Target, the poxvirus dual specificity protein phosphatase OPG106: MDKKSLYKYLLLRSTGDMHKAKSPTIMTRVTNNVYLGNYKNAMDAPSSEVKFKYVLNLTMDKYTLPNSNINIIHIPLVDDTTTDISKYFDDVTAFLSKCDQRNEPVLVHCAAGVNRSGAMILAYLMSKNKESLPMLYFLYVYHSMRDLRGAFVENPSFKRQIIEKYVIDKN

Starting nanobody: QWQLVESGGGLVQAGGSLRLSCTASGFNFILVSLGWYRQTAGNEREWVAFIRNNGGTNYADSVKGRFTISRDNAKNTVYLQMNSLKPEDTAVYYCAAILRFFKKISWGQGTPVTVSS

The two are predicted to dock like this:
Amino acid sequence: MDKKSLYKYLLLRSTGDMHKAKSPTIMTRVTNNVYLGNYKNAMDAPSSEVKFKYVLNLTMDKYTLPNSNINIIHIPLVDDTTTDISKYFDDVTAFLSKCDQRNEPVLVHCAAGVNRSGAMILAYLMSKNKESLPMLYFLYVYHSMRDLRGAFVENPSFKRQIIEKYVIDKN
Amino acid sequence: QWQLVESGGGLVQAGGSLRLSCTASGFNFILVSLGWYRQTAGNEREWVAFIRNNGGTNYADSVKGRFTISRDNAKNTVYLQMNSLKPEDTAVYYCAAILRFFKKISWGQGTPVTVSS
Repeated sequence: MDKKSLYKYLLLRSTGDMHKAKSPTIMTRVTNNVYLGNYKNAMDAPSSEVKFKYVLNLTMDKYTLPNSNINIIHIPLVDDTTTDISKYFDDVTAFLSKCDQRNEPVLVHCAAGVNRSGAMILAYLMSKNKESLPMLYFLYVYHSMRDLRGAFVENPSFKRQIIEKYVIDKN
Repeated sequence: QWQLVESGGGLVQAGGSLRLSCTASGFNFILVSLGWYRQTAGNEREWVAFIRNNGGTNYADSVKGRFTISRDNAKNTVYLQMNSLKPEDTAVYYCAAILRFFKKISWGQGTPVTVSS
């Protein structure tokens, strides 16, 4: 199967139209230490029951969380069809893996907690794939995350970049 | 790789209760749907209960109202609370993890349950 045909197949199998309108409002624990959330979840992070060590801010808005010990990592990304987010995949997934290894809670967020932050979470989950069938693992992770969150990686360009890195390039 | 370890089986009088546990490792438990199956000698495994990663549950008709499946994602554990047990519930109970798009079910070793009259 050529690259173009595989990509088209995965796009068709990963379209979830009944959840498109619902942006999640509550942050989701994705692994033992990695959380996915929106901008409000990040503003509330200092008062959270989860004692976050890090916040990964993927919005264009550079902010501080005064009177907290939370370390803010800022990677400003635009949620559009032309932004290359794939250049951050290796660094972000390695960082998140270390957070899990060290039991250091991290909130990964953007504005709505759907596309920019969802894509980095999806990249992280794909990076941990030990199965021999990466296309089936992509469908498993993507639909499992939609079951948990509703809206998840609806941006088709971001979805394409993940498929290219973790499904096509692995073949 | 994927490991599922059941516990909590044993001997119980009819009308009694047991709680089965299944602890999982080697995969991201939070994303996984899990189920319980049971098997008597000479028969195929029979589905009992299922719990999705989002918490949604389904039950076989023969156990509805008596059995409750639940999960504790912090402990990577799925439970089967079995109440009002009947002799026909006697079986080896298996925990199962199902990848939604794979044709593969990962099984535990089984835990025997005997319900005496």

The site on the target was largely helical, comprising Arg13, Leu125, Leu136, Tyr137, Leu139, Tyr140, His143, Ser144, Met145, Asp147 and Leu148, with loops contributing Arg29 through Asn32 and Glu131. Residues are numbered sequentially along each chain, not by an antibody convention. All structures and effects on binding described here were computed, and none was measured.

## Trial 1: L99D

In CDR3, L99D replaced a leucine that rested against target Tyr140. The replacement was expected to reduce affinity greatly and was dropped. The variant could not be placed reliably on the target, leaving the cause unclear.

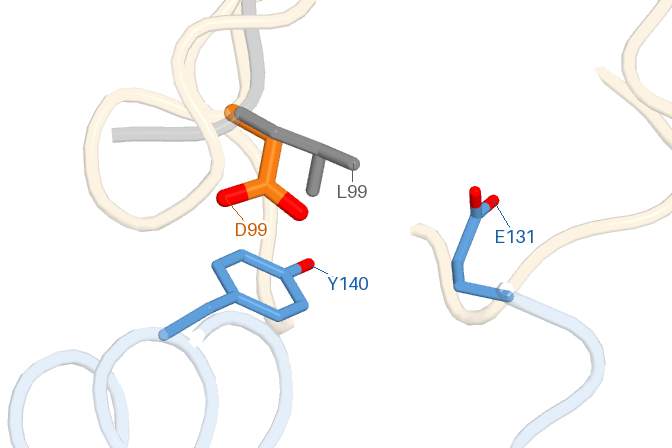
L99D laid onto the earlier design's pose near target Glu131 and Tyr140, with the old side chain gray, the new one orange and target residues blue. The close-ups each come from a single predicted structure, whose polar contacts are dashed; only those that persist from model to model count as bonds in the text.

## Trial 2: L31I

L31I altered a CDR1 leucine that touched target Leu125, Ser144 and Met145 and made backbone hydrogen bonds to Tyr140 and Ser144. Reduced affinity was expected, so leucine stayed. Isoleucine kept only the packing against Ser144, suggesting that branching near the backbone fitted this spot poorly.

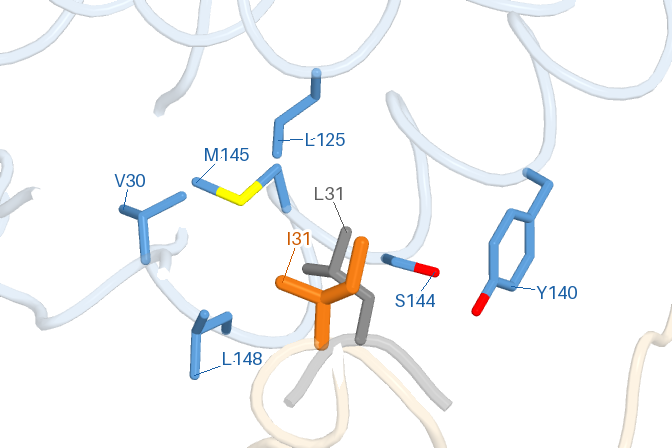
L31I with target Leu125, Tyr140, Ser144 and Met145.

## Trial 3: F102L

F102L removed a CDR3 ring that contacted target Glu131, Leu133, Leu136 and Tyr137. This was expected to enhance affinity, and the variant became the working design. Leucine kept Leu136 and Tyr137 and met Tyr140 in place of the others. Its smaller, more flexible side chain may have fitted the helix better.

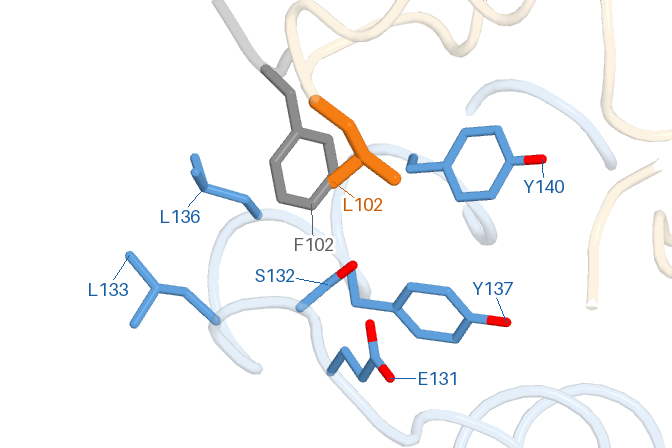
F102L with target Glu131, Leu133, Leu136, Tyr137 and Tyr140.

## Trial 4: V32T and F101Y

V32T changed a CDR1 valine that grazed target Tyr140, and F101Y changed a CDR3 ring lying against target Leu139, Tyr140 and His143. Together they were expected to enhance affinity, and both were carried forward.

Binder Thr32 formed a hydrogen bond to target Tyr140, while Tyr101 preserved the ring's contacts. Nearby CDR1 packing shifted, and binder Leu31 lost its backbone hydrogen bond to target Ser144. Threonine's hydroxyl plausibly helped, but neither replacement was tested alone.

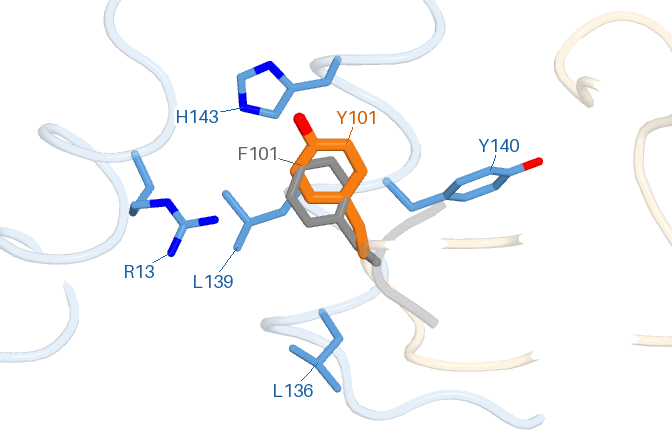
F101Y with target Leu139, Tyr140 and His143.

## Trial 5: G56R

G56R put arginine in place of a CDR2 glycine with no lasting target contact. Predicted affinity was essentially unchanged, and the working design kept glycine. Arginine also found no steady partner, probably because the position lay outside the interface.

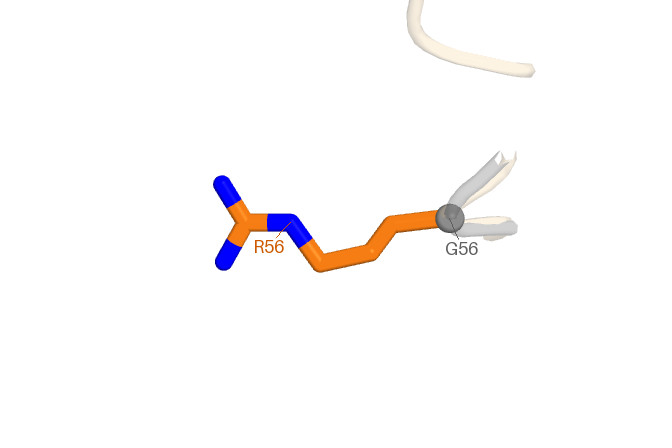
G56R, with no target residue near enough to draw.

## Trial 6: N28L

N28L replaced a CDR1 asparagine that was hydrogen-bonded to the backbone of target Val30. It was expected to reduce affinity and was set aside. Leucine lay against target Tyr137 and Tyr140, and binder Phe27 gained contacts with target Thr31, Tyr124 and Leu125. The added packing apparently did not make up for the hydrogen bond, which a leucine side chain cannot form.

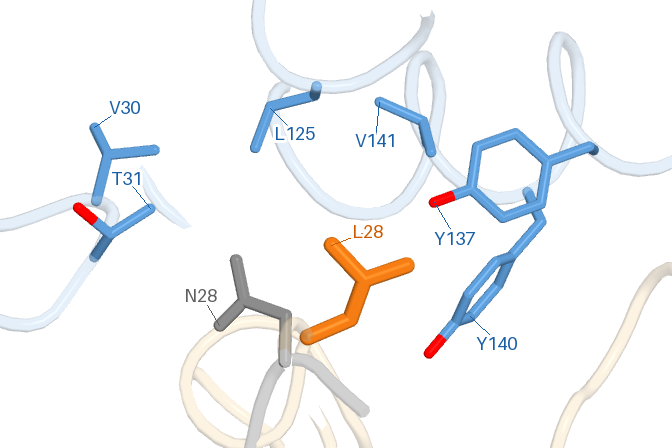
N28L with target Val30, Thr31, Tyr137 and Tyr140.

## Trial 7: N53Y

N53Y enlarged a CDR2 asparagine that hydrogen-bonded to the backbone of target Ser144 and touched Leu148. A large reduction in affinity was expected, and asparagine remained. No dependable binding geometry emerged, though the bulky ring may have been unable to reproduce the short amide's bond.

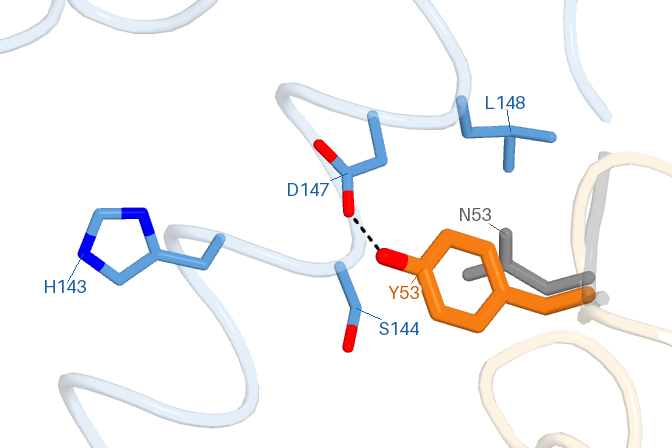
N53Y with target His143, Ser144, Asp147 and Leu148.

## Trial 8: L99D

L99D was repeated on a working design now carrying V32T, F101Y and F102L, in which Leu99 still touched target Tyr140. This time it was expected to enhance affinity and was kept.

Aspartate maintained the Tyr140 contact, and binder Leu31 regained its backbone hydrogen bond to target Ser144. The reversal from trial 1 suggested that the intervening replacements had created a setting suited to a short acidic side chain, although which of them mattered was unresolved.

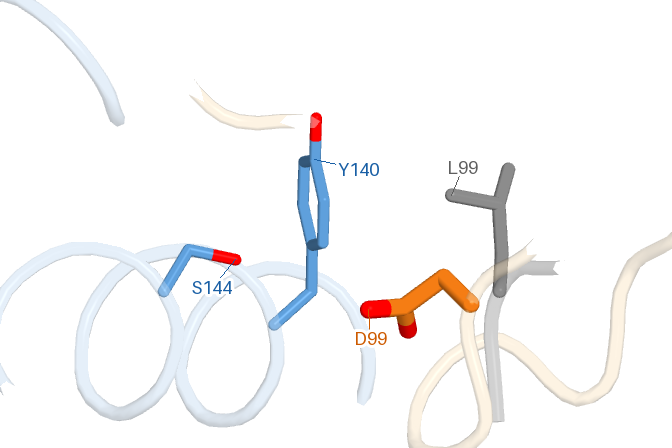
L99D with target Tyr140 and Ser144.

## Trial 9: L31V

L31V shortened the leucine that contacted target Leu125, Ser144 and Met145 and bonded through its backbone to Ser144. Affinity was expected to fall sharply, and the replacement was discarded. The modelled complex was too uncertain to interpret. Like isoleucine, valine branches at the beta carbon and probably lacked leucine's reach toward the hydrophobic residues.

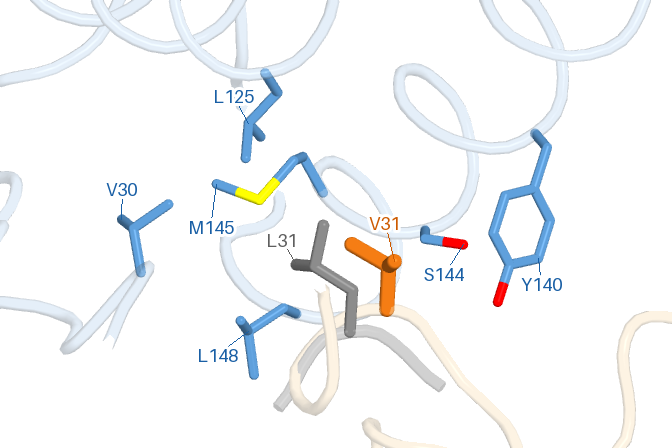
L31V with target Leu125, Ser144 and Met145.

## Trial 10: S33D

S33D introduced a charge at a CDR1 serine with no persistent target contact. It was expected to reduce affinity strongly and was not retained. The aspartate sat near target Asp147, making repulsion a likely cause. Binder Arg100 gained a salt bridge to that residue, but binder Asn54 lost its hydrogen bond to the same residue's backbone, and binder Leu31 and Tyr101 lost some packing.

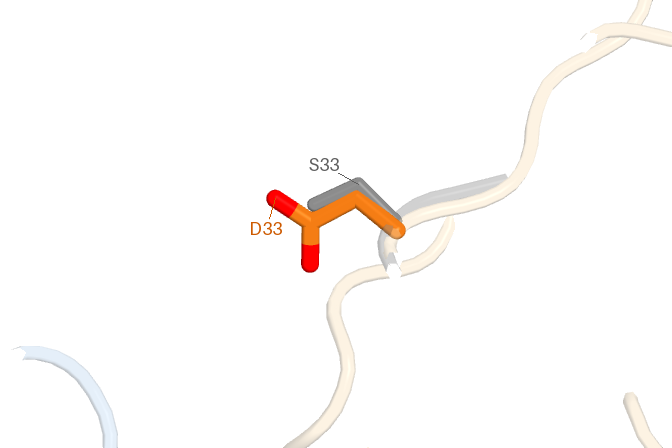
S33D, with no target residue within drawing range.

## Trial 11: T32E

T32E exchanged the threonine hydrogen-bonded to target Tyr140 for glutamate. The prediction was a steep reduction in affinity, so threonine stayed. The variant had no trustworthy placement, but a longer, charged side chain may have been hard to accommodate beside the tyrosine.

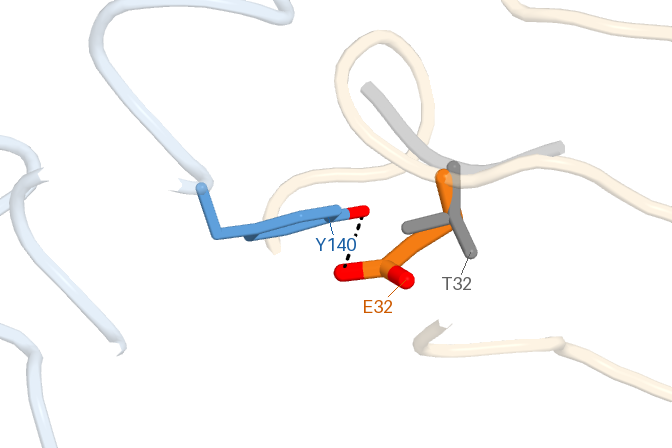
T32E with target Tyr140.

## Trial 12: I30V and D99E

I30V trimmed a CDR1 isoleucine touching target Arg29 and Thr31, while D99E lengthened the aspartate against target Tyr140. The pair was expected to reduce affinity greatly, and neither was kept.

Valine retained only Arg29, and glutamate still met Tyr140. Binder framework residues Asn73 and Asn76 gained hydrogen bonds to the target loop bearing Arg29, while binder Asn54 lost its bond to target Asp147. This suggested a shifted binder, but the trial could not apportion the loss between the replacements.

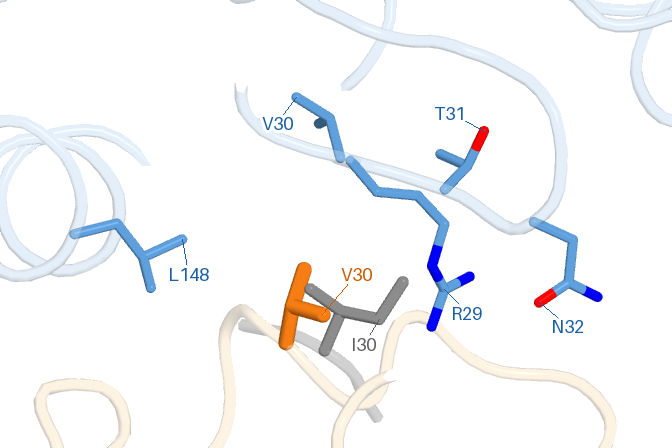
I30V with target Arg29, Val30, Thr31 and Asn32.

## Trial 13: D99R

D99R reversed the charge of the aspartate beside target Tyr140. Expected affinity was reduced, leaving the working design unchanged. Arginine kept that contact and formed a salt bridge with target Glu131, but binder Leu31 lost its backbone bond to target Ser144, and binder Asn53 left target Leu148. Accommodating the long side chain may have cost more than the salt bridge returned.

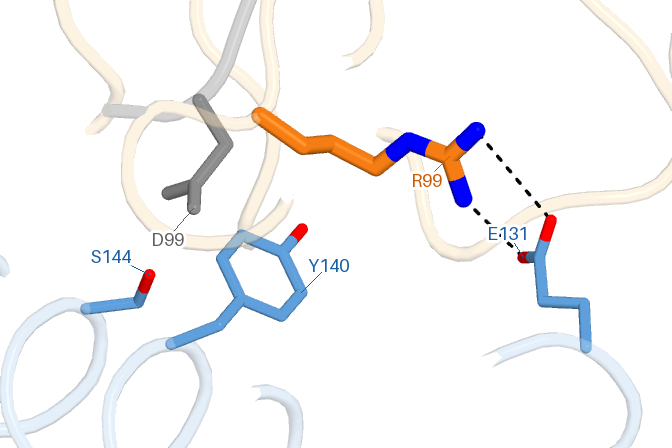
D99R with target Glu131, Tyr140 and Ser144.

## Trial 14: D99E

D99E alone added a methylene group to the aspartate contacting target Tyr140. This was expected to reduce affinity severely, and aspartate was retained. Glutamate still touched Tyr140 and binder Phe27 gained packing, but the hydrogen bonds from binder Asn28 to target Val30 and from binder Leu31 to target Ser144 disappeared. With charge unchanged, the extra length probably disturbed the seating of CDR1.

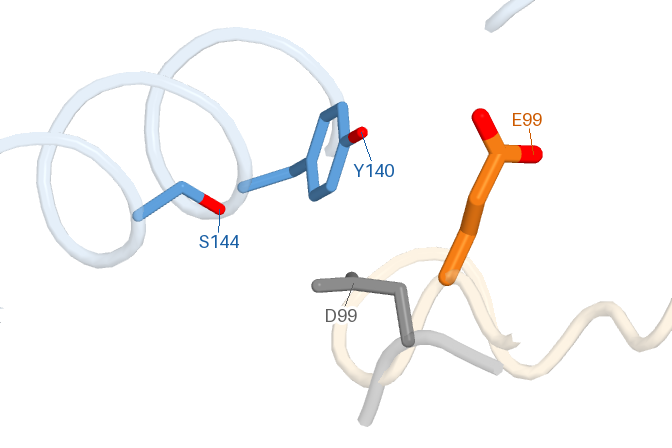
D99E with target Tyr140 and Ser144.

## Trial 15: Y101T

Y101T removed the ring lying against target Leu139, Tyr140 and His143. Much lower affinity was expected, so tyrosine remained. Threonine no longer reached His143, and binder Leu102 lost contact with target Tyr137. A large ring seemed necessary to span this part of the helix.

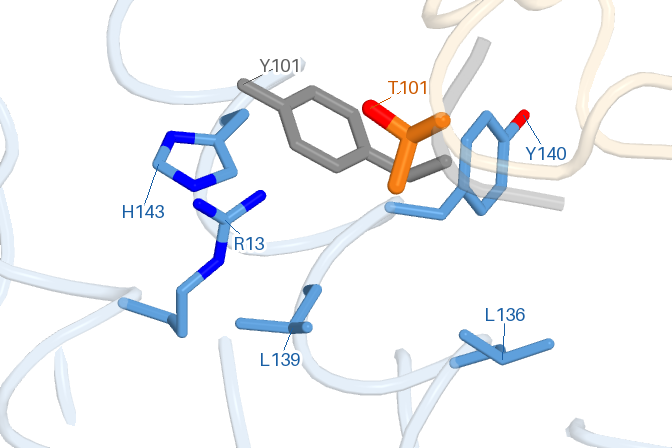
Y101T with target Leu139, Tyr140 and His143.

## Trial 16: S33N

S33N placed a neutral amide at the serine that lacked a steady target partner. The replacement was expected to enhance affinity and entered the working design. Asparagine made no stable target contact either, so the contacts did not explain the gain. Its contrast with the similarly sized aspartate was consistent with charge causing the loss in trial 10.

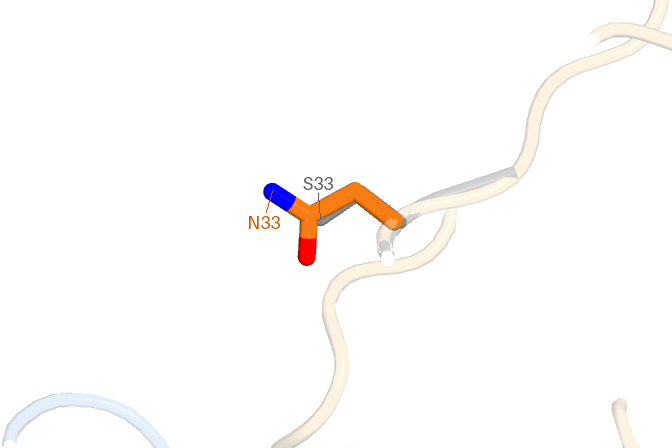
S33N, with no target residue close enough to show.

## Trial 17: L102F

L102F restored phenylalanine where leucine touched target Leu136, Tyr137 and Tyr140. The reversion was expected to reduce affinity greatly and was dropped. The ring kept these partners and added Glu131, so lost contacts could not account for the result. As in trial 3, leucine's shape appeared to fit better.

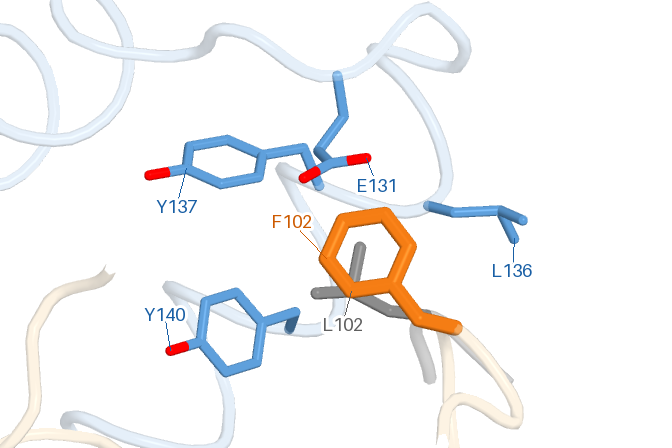
L102F with target Glu131, Leu136, Tyr137 and Tyr140.

## Trial 18: L102R

L102R substituted a long, positive side chain for the same leucine on target Leu136, Tyr137 and Tyr140. A large loss of affinity was expected, and leucine was kept. Arginine formed a salt bridge with target Glu131 but gave up Tyr137, while binder Leu31 lost both its packing and its hydrogen bond with target Ser144. The charge pair was apparently a poor substitute for a compact hydrophobic fit.

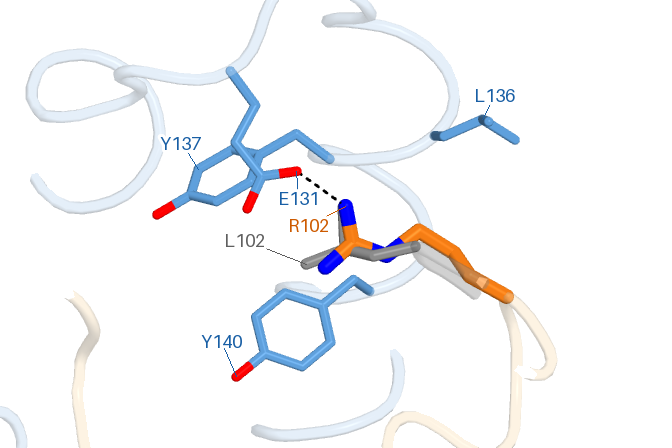
L102R with target Glu131, Leu136, Tyr137 and Tyr140.

## Final design and target preferences

The best design overall came from trial 16: QWQLVESGGGLVQAGGSLRLSCTASGFNFILTNLGWYRQTAGNEREWVAFIRNNGGTNYADSVKGRFTISRDNAKNTVYLQMNSLKPEDTAVYYCAAIDRYLKKISWGQGTPVTVSS

It carried V32T, S33N, L99D, F101Y and F102L, which together were expected to enhance affinity greatly over the starting nanobody. Its interface was modelled with confidence.

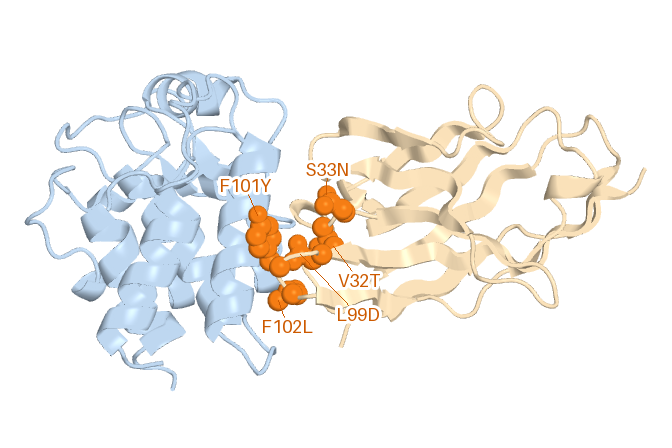
The final complex, with the target pale blue, the binder pale orange and side chains that differ from the start shown as orange spheres.

The predictions favored a binder closely fitted around target Tyr140. In CDR3, this meant a short aspartate at 99, but only after other replacements were in place, an aromatic ring at 101 and leucine at 102. In CDR1, they favored leucine at 31 against target Leu125, Ser144 and Met145, and a small hydrogen-bonding threonine at 32, whose benefit was seen only together with binder Tyr101. Neutral asparagine was preferred at 33. Binder Asn28, Asn53 and Asn54 bonded to the target backbone at Val30, Ser144 and Asp147, respectively, while binder Ile30 rested on the target's Arg29 loop and binder Lys104 paired with target Glu131.

The predictions disfavored beta-branched residues at binder position 31, acidic residues at 32 or 33, bulkier replacements for the amides at 28 and 53, long charged side chains at 99, a small residue at 101, and phenylalanine or arginine at 102. New salt bridges did not improve predicted affinity when they came at the expense of existing packing and backbone hydrogen bonds.